# Editing a minibinder against the biofilm protein TabA

Target, TabA from the Klebsiella/Raoultella group: MLIASLDNVSEDIKPLTEILNHPDLALSALINTPPGKYSVQGQEWFYIVSEGETKPGTGHYPEFHQRYGDIQLVISGTETIYFRTTPPDAEEYRTPPAATDLYFLEHSPTNGSVVLNQGEFIVFYPGEIHKPMCHTAGRANSVKKLVVKFPYPRQE

Starting binder: QKLNKVSIEPFPTQSDGELYLPIRFKGVLFVIPADLTDFLDGEPINMYEDENGNIVVVYEDGSTKTYTQEEFEEKLDKVLEEIKKEQ

Predicted structure:
């Protein structure tokens, strides 16, 4: 996983930098983008804009993906994302999917967290367990966020 | 002492702007896309096992619907197969 800001994106992540430099993903464009799922002409990646209220960390189940990586960026508001630093075990990988490339875990303690403000993002690769849309400092937040789905072949 | 063998969480969980309904049946958690819960015939807010071992679903309008264990499991299995086909 990688934590960064649009104001300071390293050249070392050039494939992701190229995605984040797309005009549709400029923060000024995202602020005016309605919630929805969007394809990009000529690209294998796609993105989702959503708006919602955060929940207490106990009100969510951790999730992971097996095919796509995520860039999760806050367009407005404040979001806490909890995460786990270890991959799913063999039984967790056999969890029935809830939807395409989406697996929820009932008994997965998280051991880290990040607070994301406007223009800040975290990258989760396939197999990296995360619990998004959590309260920050015990407070509910209205959050508008971007999730970019980019293909990343992972063998776990 | 109450064992959580059958329940439904009234506040859906979310991922990427989509809503999912956590349902516990026979002690196992199933997280179902909210748009695939049509088999529950409405907006369920509670679920429990009655004295006869049947599954009672309570809806937001105060109505209820009762299923046998076998009937509920069959309906749930159909939804799980639908999710699997979308993989």
């Amino acid at each position: 996983m990688l934590i960064a800001s649009l104001d300071n994106v390293s050249e070392d992540i050039k494939p992701l930098t190229e995605i984040l430099n797309h005009p549709d993903l400029a923060l000024s464009a995202l602020i005016n983008t309605p919630p929805g799922k969007y394809s990009v002409q000529g690209q294998e990646w796609f993105y989702i804009v959503s708006e919602g209220e955060t929940k207490p960390g106990t009100g969510h189940y951790p999730e992971f993906h097996q095919r796509y990586g995520d860039i999760q960026l806050v367009i407005s508001g404040t979001e806490t994302i909890y995460f786990r630093t270890t991959p799913p075990d063999a039984e967790e990988y056999r969890t029935p999917p809830a939807a395409t490339d989406l697996y929820f875990l009932e008994h997965s303690p998280t051991n880290g967290s990040v607070v994301l403000n406007q223009g800040e993002f975290i990258v989760f690769y396939p197999g990296e367990i995360h619990k998004p849309m959590c309260h920050t400092a015990g407070r509910a937040n209205s959050v508008k966020k971007l999730v970019v789905k980019f293909p990343y072949p992972r063998q776990e | 002492q109450k064992l959580n063998k059958v329940s439904i969480e009234p506040f859906p969980t979310q991922s990427d702007g989509e809503l999912y309904l956590p349902i516990r049946f026979k002690g196992v958690l199933f997280v179902i896309p909210a748009d695939l819960t049509d088999f529950l015939d409405g907006e369920p807010i509670n679920m429990y096992e009655d004295e006869n071992g049947n599954i009672v679903v309570v809806y937001e309008d105060g109505s209820t619907k009762t299923y046998t264990q076998e009937e509920f499991e069959e309906k749930l299995d159909k939804v799980l197969e639908e999710i699997k086909k979308e993989q």

Every structure and binding effect described here is a computational prediction, not a measurement.

## R24N

The starting binder is our first reference. Its R24, on strand 2, forms a salt bridge with target E106. Is R24N predicted to be beneficial, detrimental or neutral?

Strongly detrimental. The candidate cannot be placed reliably on the target, probably because the shorter, uncharged asparagine cannot keep the salt bridge.

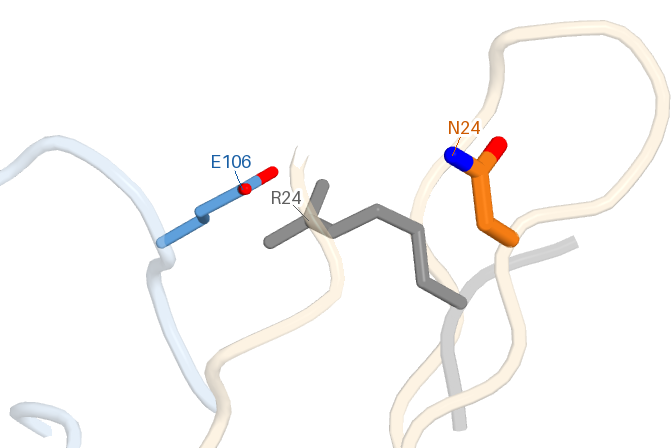
R24N laid onto the reference pose near target E106, with the old side chain gray, the new one orange and the target's residues blue. In every panel, a dashed line is a polar contact in that particular model; the text follows the consensus of the predictions, so the two can differ.

## P12D

Binder loop residue P12 just grazes target K55. Does predicted binding drop with P12D?

Yes, steeply, and no dependable pose emerges. Although aspartate could pair with lysine, proline's rigidity may matter more to this loop.

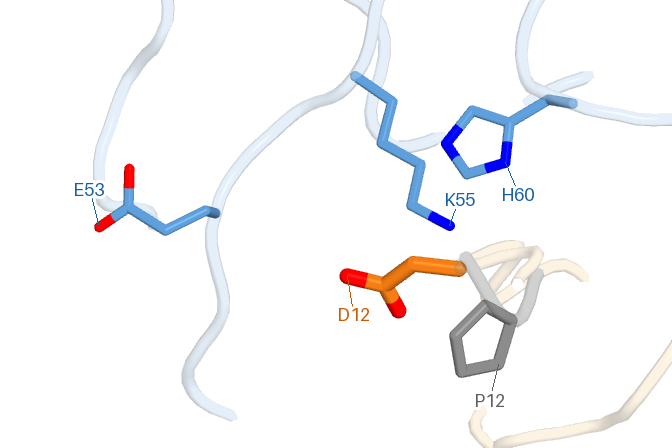
P12D laid onto the reference pose, with target E53, K55 and H60.

## I8L

I8 lies in a binder loop and has no lasting target contact. What happens to binding with I8L?

It is predicted to go down, and the binder's placement becomes uncertain. Contacts do not explain this; leucine's different branching might disturb the binder's own packing.

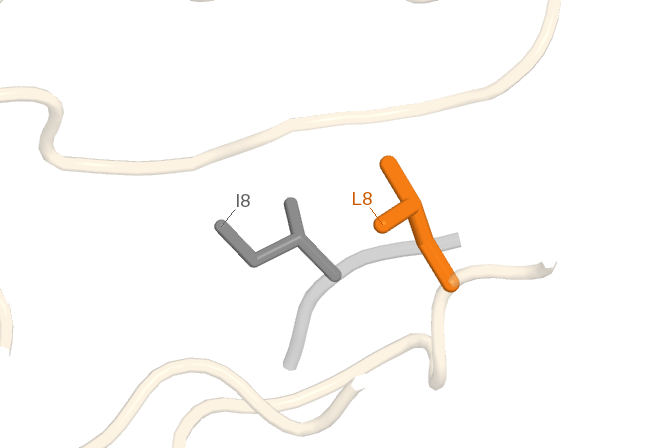
I8L laid onto the reference pose, with no target residue near enough to draw.

## F11D

F11, in the same binder loop, also lacks a consistent target partner. Any binding penalty from F11D?

Yes, a penalty is predicted, with no trustworthy pose. Trading an aromatic ring for a small charged group may unsettle the loop.

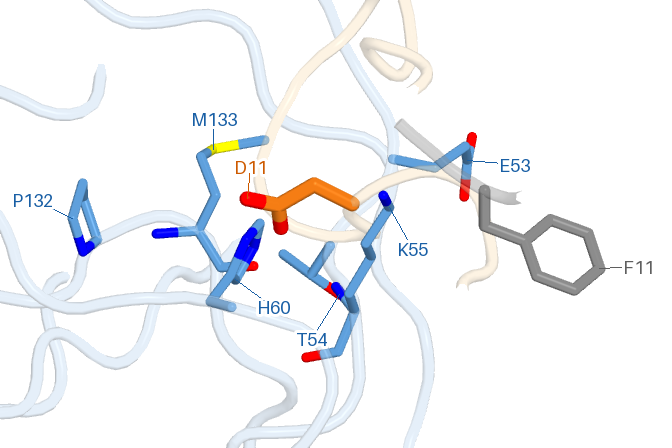
F11D laid onto the reference pose, with target E53, T54, K55, H60, P132 and M133.

## P33T

P33, on binder strand 3, rests against target A98. How does P33T alter the interaction?

The modelled interaction is greatly diminished, and its geometry is unclear. Proline's compact ring may both suit the small alanine and hold the binder's backbone in shape.

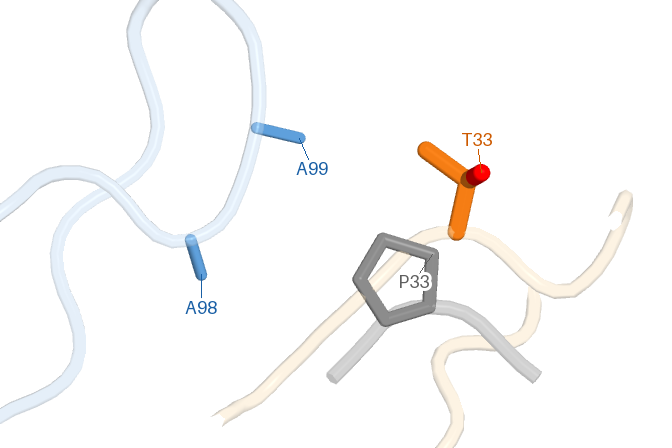
P33T with target A98 and A99.

## T13Q

T13, on binder strand 1, only brushes target H60, Y61 and F104. Should we expect T13Q to enhance affinity, reduce it or leave it alone?

Predicted affinity is enhanced, and this candidate becomes the reference. Q13 sits against all three residues and hydrogen-bonds to the target backbone at G59 and Y61. Binder V31 also gains contact with target Y61, while binder E9 nears the like-charged target E106. Glutamine's extra length probably brings its amide within reach of this target loop.

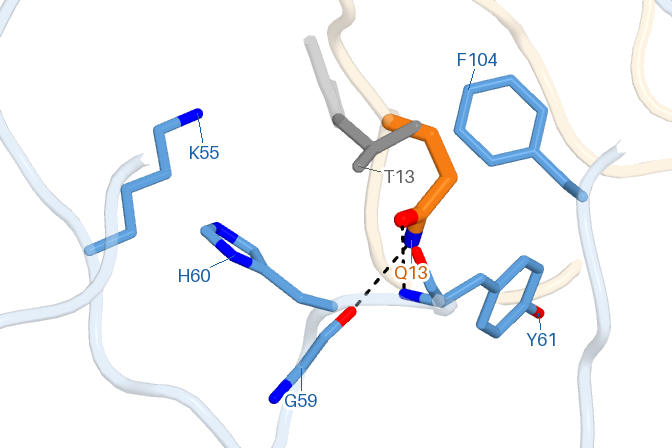
T13Q with target K55, G59, H60, Y61 and F104.

## Q13I

Binder Q13 now combines packing with hydrogen bonds to target G59 and Y61. Is Q13I beneficial, detrimental or neutral?

Detrimental, by prediction, so Q13 stays. I13 still lies against target H60, Y61 and F104, but its side chain cannot hydrogen-bond, which likely explains the loss. Binder D16 and V31 also lose contact with target V147 and Y61, respectively.

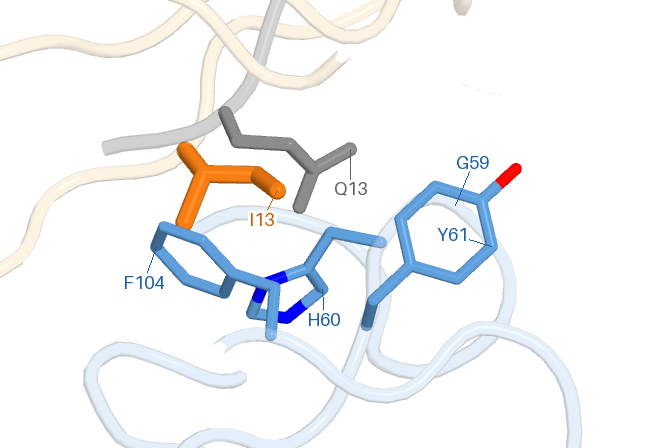
Q13I with target G59, H60, Y61 and F104.

## R24E

R24E reverses the charge of the binder residue paired with target E106. Does binding drop?

Yes, computed binding falls sharply, leaving no convincing pose. Glutamate may repel target E106, but neutral asparagine also fares badly, so losing arginine's salt bridge is the likelier shared cause.

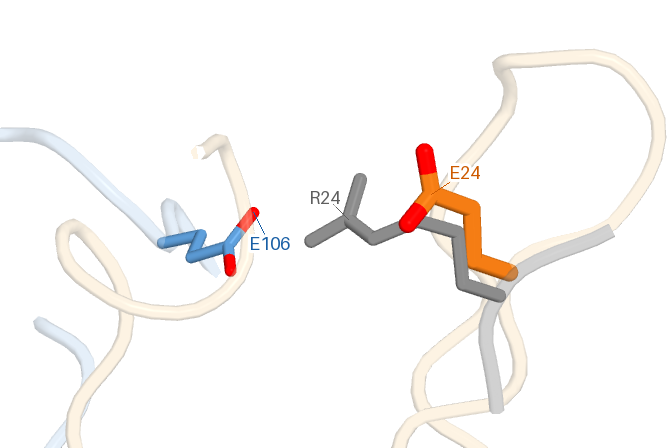
R24E laid onto the reference pose, with target E106.

## D16W

Binder loop residue D16 nestles against target I48 and V147 and forms a salt bridge with target K149. What happens to binding with D16W?

It is expected to plunge, and the complex cannot be modelled with confidence. Tryptophan removes the charge pair and is probably too bulky for the site.

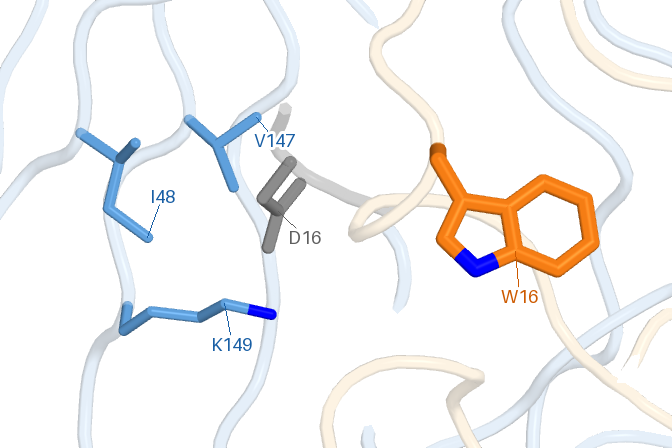
D16W laid onto the reference pose, with target I48, V147 and K149.

## P33I

P33I puts isoleucine where the binder's proline meets target A98. Is there a binding penalty?

Yes, a heavy predicted one, with the pose left in doubt. Polar threonine and nonpolar isoleucine both lose, suggesting that proline's shape or backbone constraint counts for more than hydrophobicity.

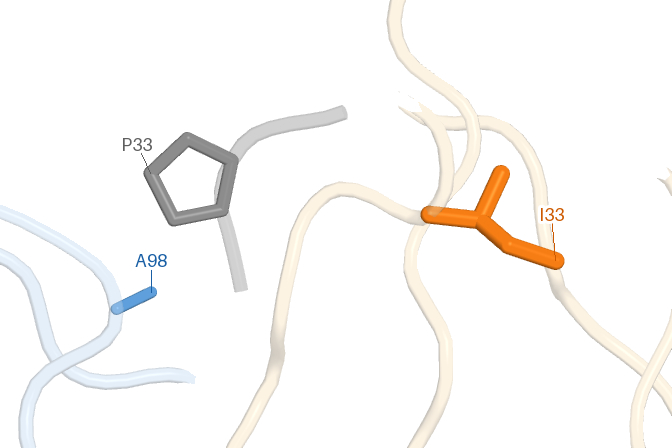
P33I laid onto the reference pose, with target A98.

## F30H

F30, on binder strand 3, makes no sustained contact with the target. How does F30H change the interaction?

The predicted interaction is enhanced, and F30H joins T13Q in the reference. H30 has no regular target partner either. Elsewhere, binder Q14 gains a hydrogen bond to the backbone of target E53, while binder Q13 loses its bond to target G59. Binder E9 no longer sits near target E106, though binder D16 nears the acidic target E63 and D70. These mixed changes suggest an indirect effect without clearly explaining it.

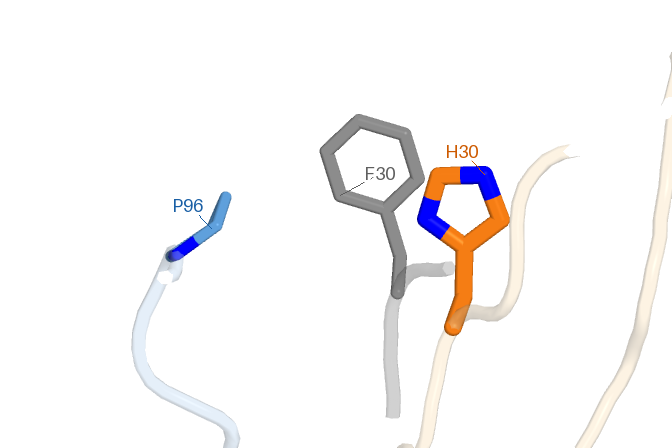
F30H with target P96.

## Q13R

In this reference, binder Q13 contacts target H60, Y61 and F104 and hydrogen-bonds to the Y61 backbone. Is Q13R affinity-enhancing, affinity-reducing or affinity-neutral?

Strongly affinity-reducing in the prediction, which yields no reliable arrangement. Arginine can donate hydrogen bonds, but its length and charge probably fit poorly here.

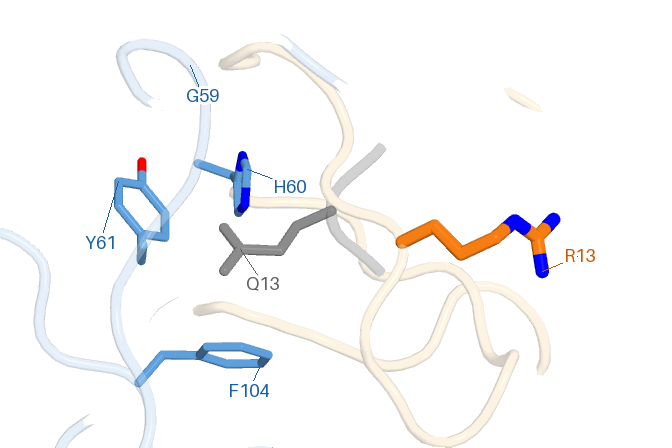
Q13R with target G59, H60, Y61 and F104.

## L3E

L3, in a loop near the binder's N-terminus, has no persistent target contact. Would you call L3E beneficial, detrimental or neutral?

It is predicted to be beneficial and is carried into the reference. E3 does not steadily engage the target either, but binder Q14 regains packing against target M133. The benefit seems indirect, and its cause is unclear.

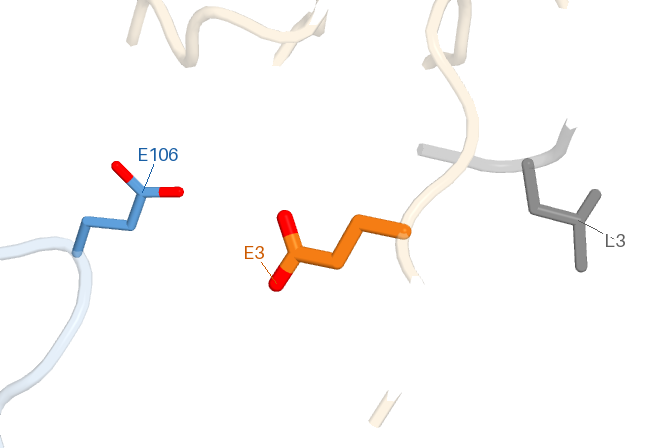
L3E with target E106, the old binder laid onto the new pose.

## Q13P

Binder Q13 retains its packing and its hydrogen bond to target Y61. Does binding drop with Q13P?

Yes, modelled binding drops a long way. The pose shifts, leaving P13 just skimming target M133. Binder F11 now meets target Y61 and F104, while binder Q14 and D16 lose their links to target M133 and K149. Proline lacks both glutamine's amide and a backbone NH, so it may release the target loop and distort strand 1.

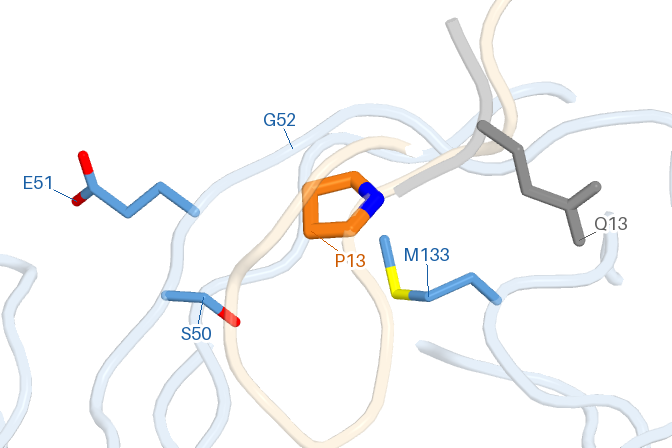
Q13P with target S50, E51, G52 and M133, the old binder laid onto the new pose.

## Q14R

Q14, on binder strand 1, hydrogen-bonds to the backbone of target E53 and leans on target M133. What happens to binding with Q14R?

Predicted binding goes down sharply. R14 makes only glancing contact with target E51, G52, P132 and M133. Arginine seems too long to reproduce glutamine's fit, despite the acidic residues nearby.

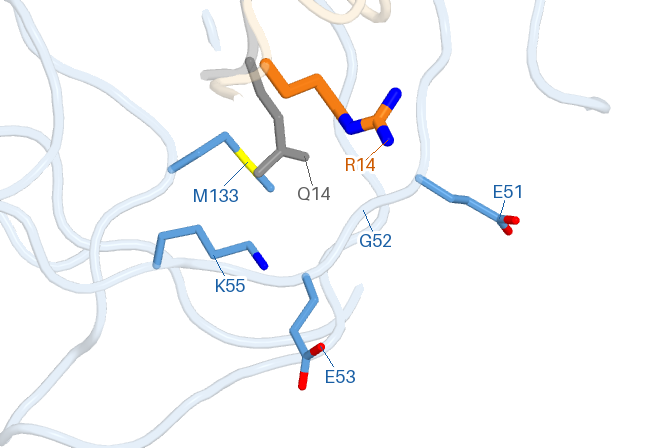
Q14R with target E51, G52, E53, K55 and M133.

## Q13R with L3E in place

With E3 in the reference, Q13R replaces the binder glutamine lying against target H60, Y61 and F104. Any binding penalty in this setting?

Yes, a large one is predicted. The binder shifts, and R13 scarcely reaches target E51 and M133. Binder F11 moves onto target Y61 and F104, while binder Q14, S15 and D16 lose their links to target M133, E63 and K149. The resemblance to Q13P suggests that glutamine helps keep strand 1 aligned.

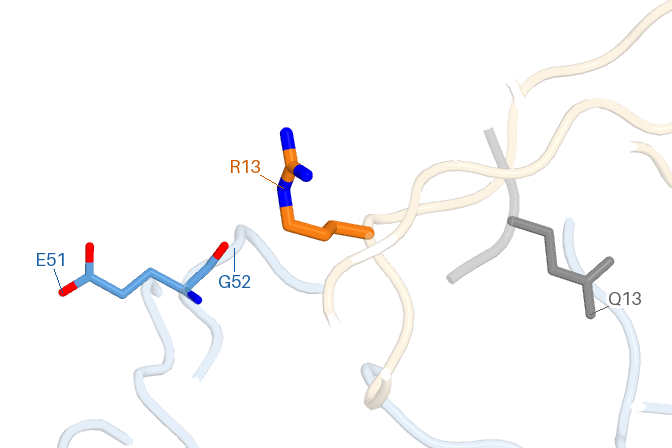
Q13R with target E51 and G52, the old binder laid onto the new pose.

## The best design and what TabA wants

The best design carries L3E, T13Q and F30H, and is predicted to bind far better than the starting binder.

Its sequence: QKENKVSIEPFPQQSDGELYLPIRFKGVLHVIPADLTDFLDGEPINMYEDENGNIVVVYEDGSTKTYTQEEFEEKLDKVLEEIKKEQ

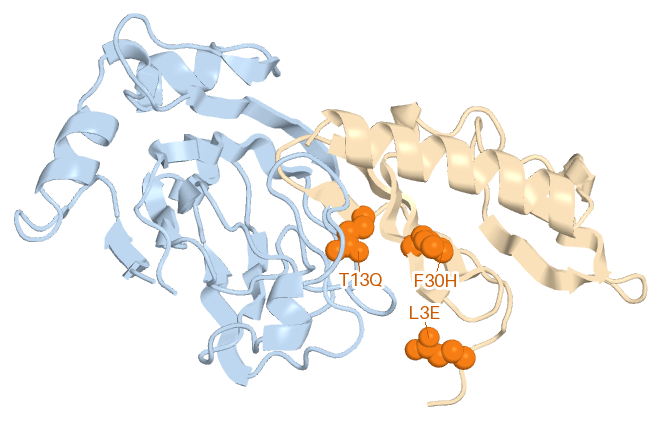
The whole final complex, with the target pale blue, the binder pale orange and side chains that differ from the start as orange spheres.

The predictions favor glutamine at binder positions 13 and 14, where neutral amides reach the target backbone at Y61 and E53. They also favor keeping binder D16 and R24, whose charges complement target K149 and E106.

Other contacts in the confidently modelled final interface are untested by edits. Binder S15 hydrogen-bonds to target E63. The largely nonpolar binder Y20, P22, L29 and V31 cover a target patch that includes Y61, L102 and F104, while binder I83, E86 and Q87 meet the target loop from P97 to T100.

Supporting positions matter too. The predictions favor binder E3 and H30 and retaining I8, P12 and P33, although none has a firm target contact in the final model. They also favor retaining binder F11, which ends up against target K55.

They argue against isoleucine, proline or arginine at binder position 13, arginine at 14, tryptophan at 16, removing or reversing the charge at 24, and replacing the prolines at 12 and 33.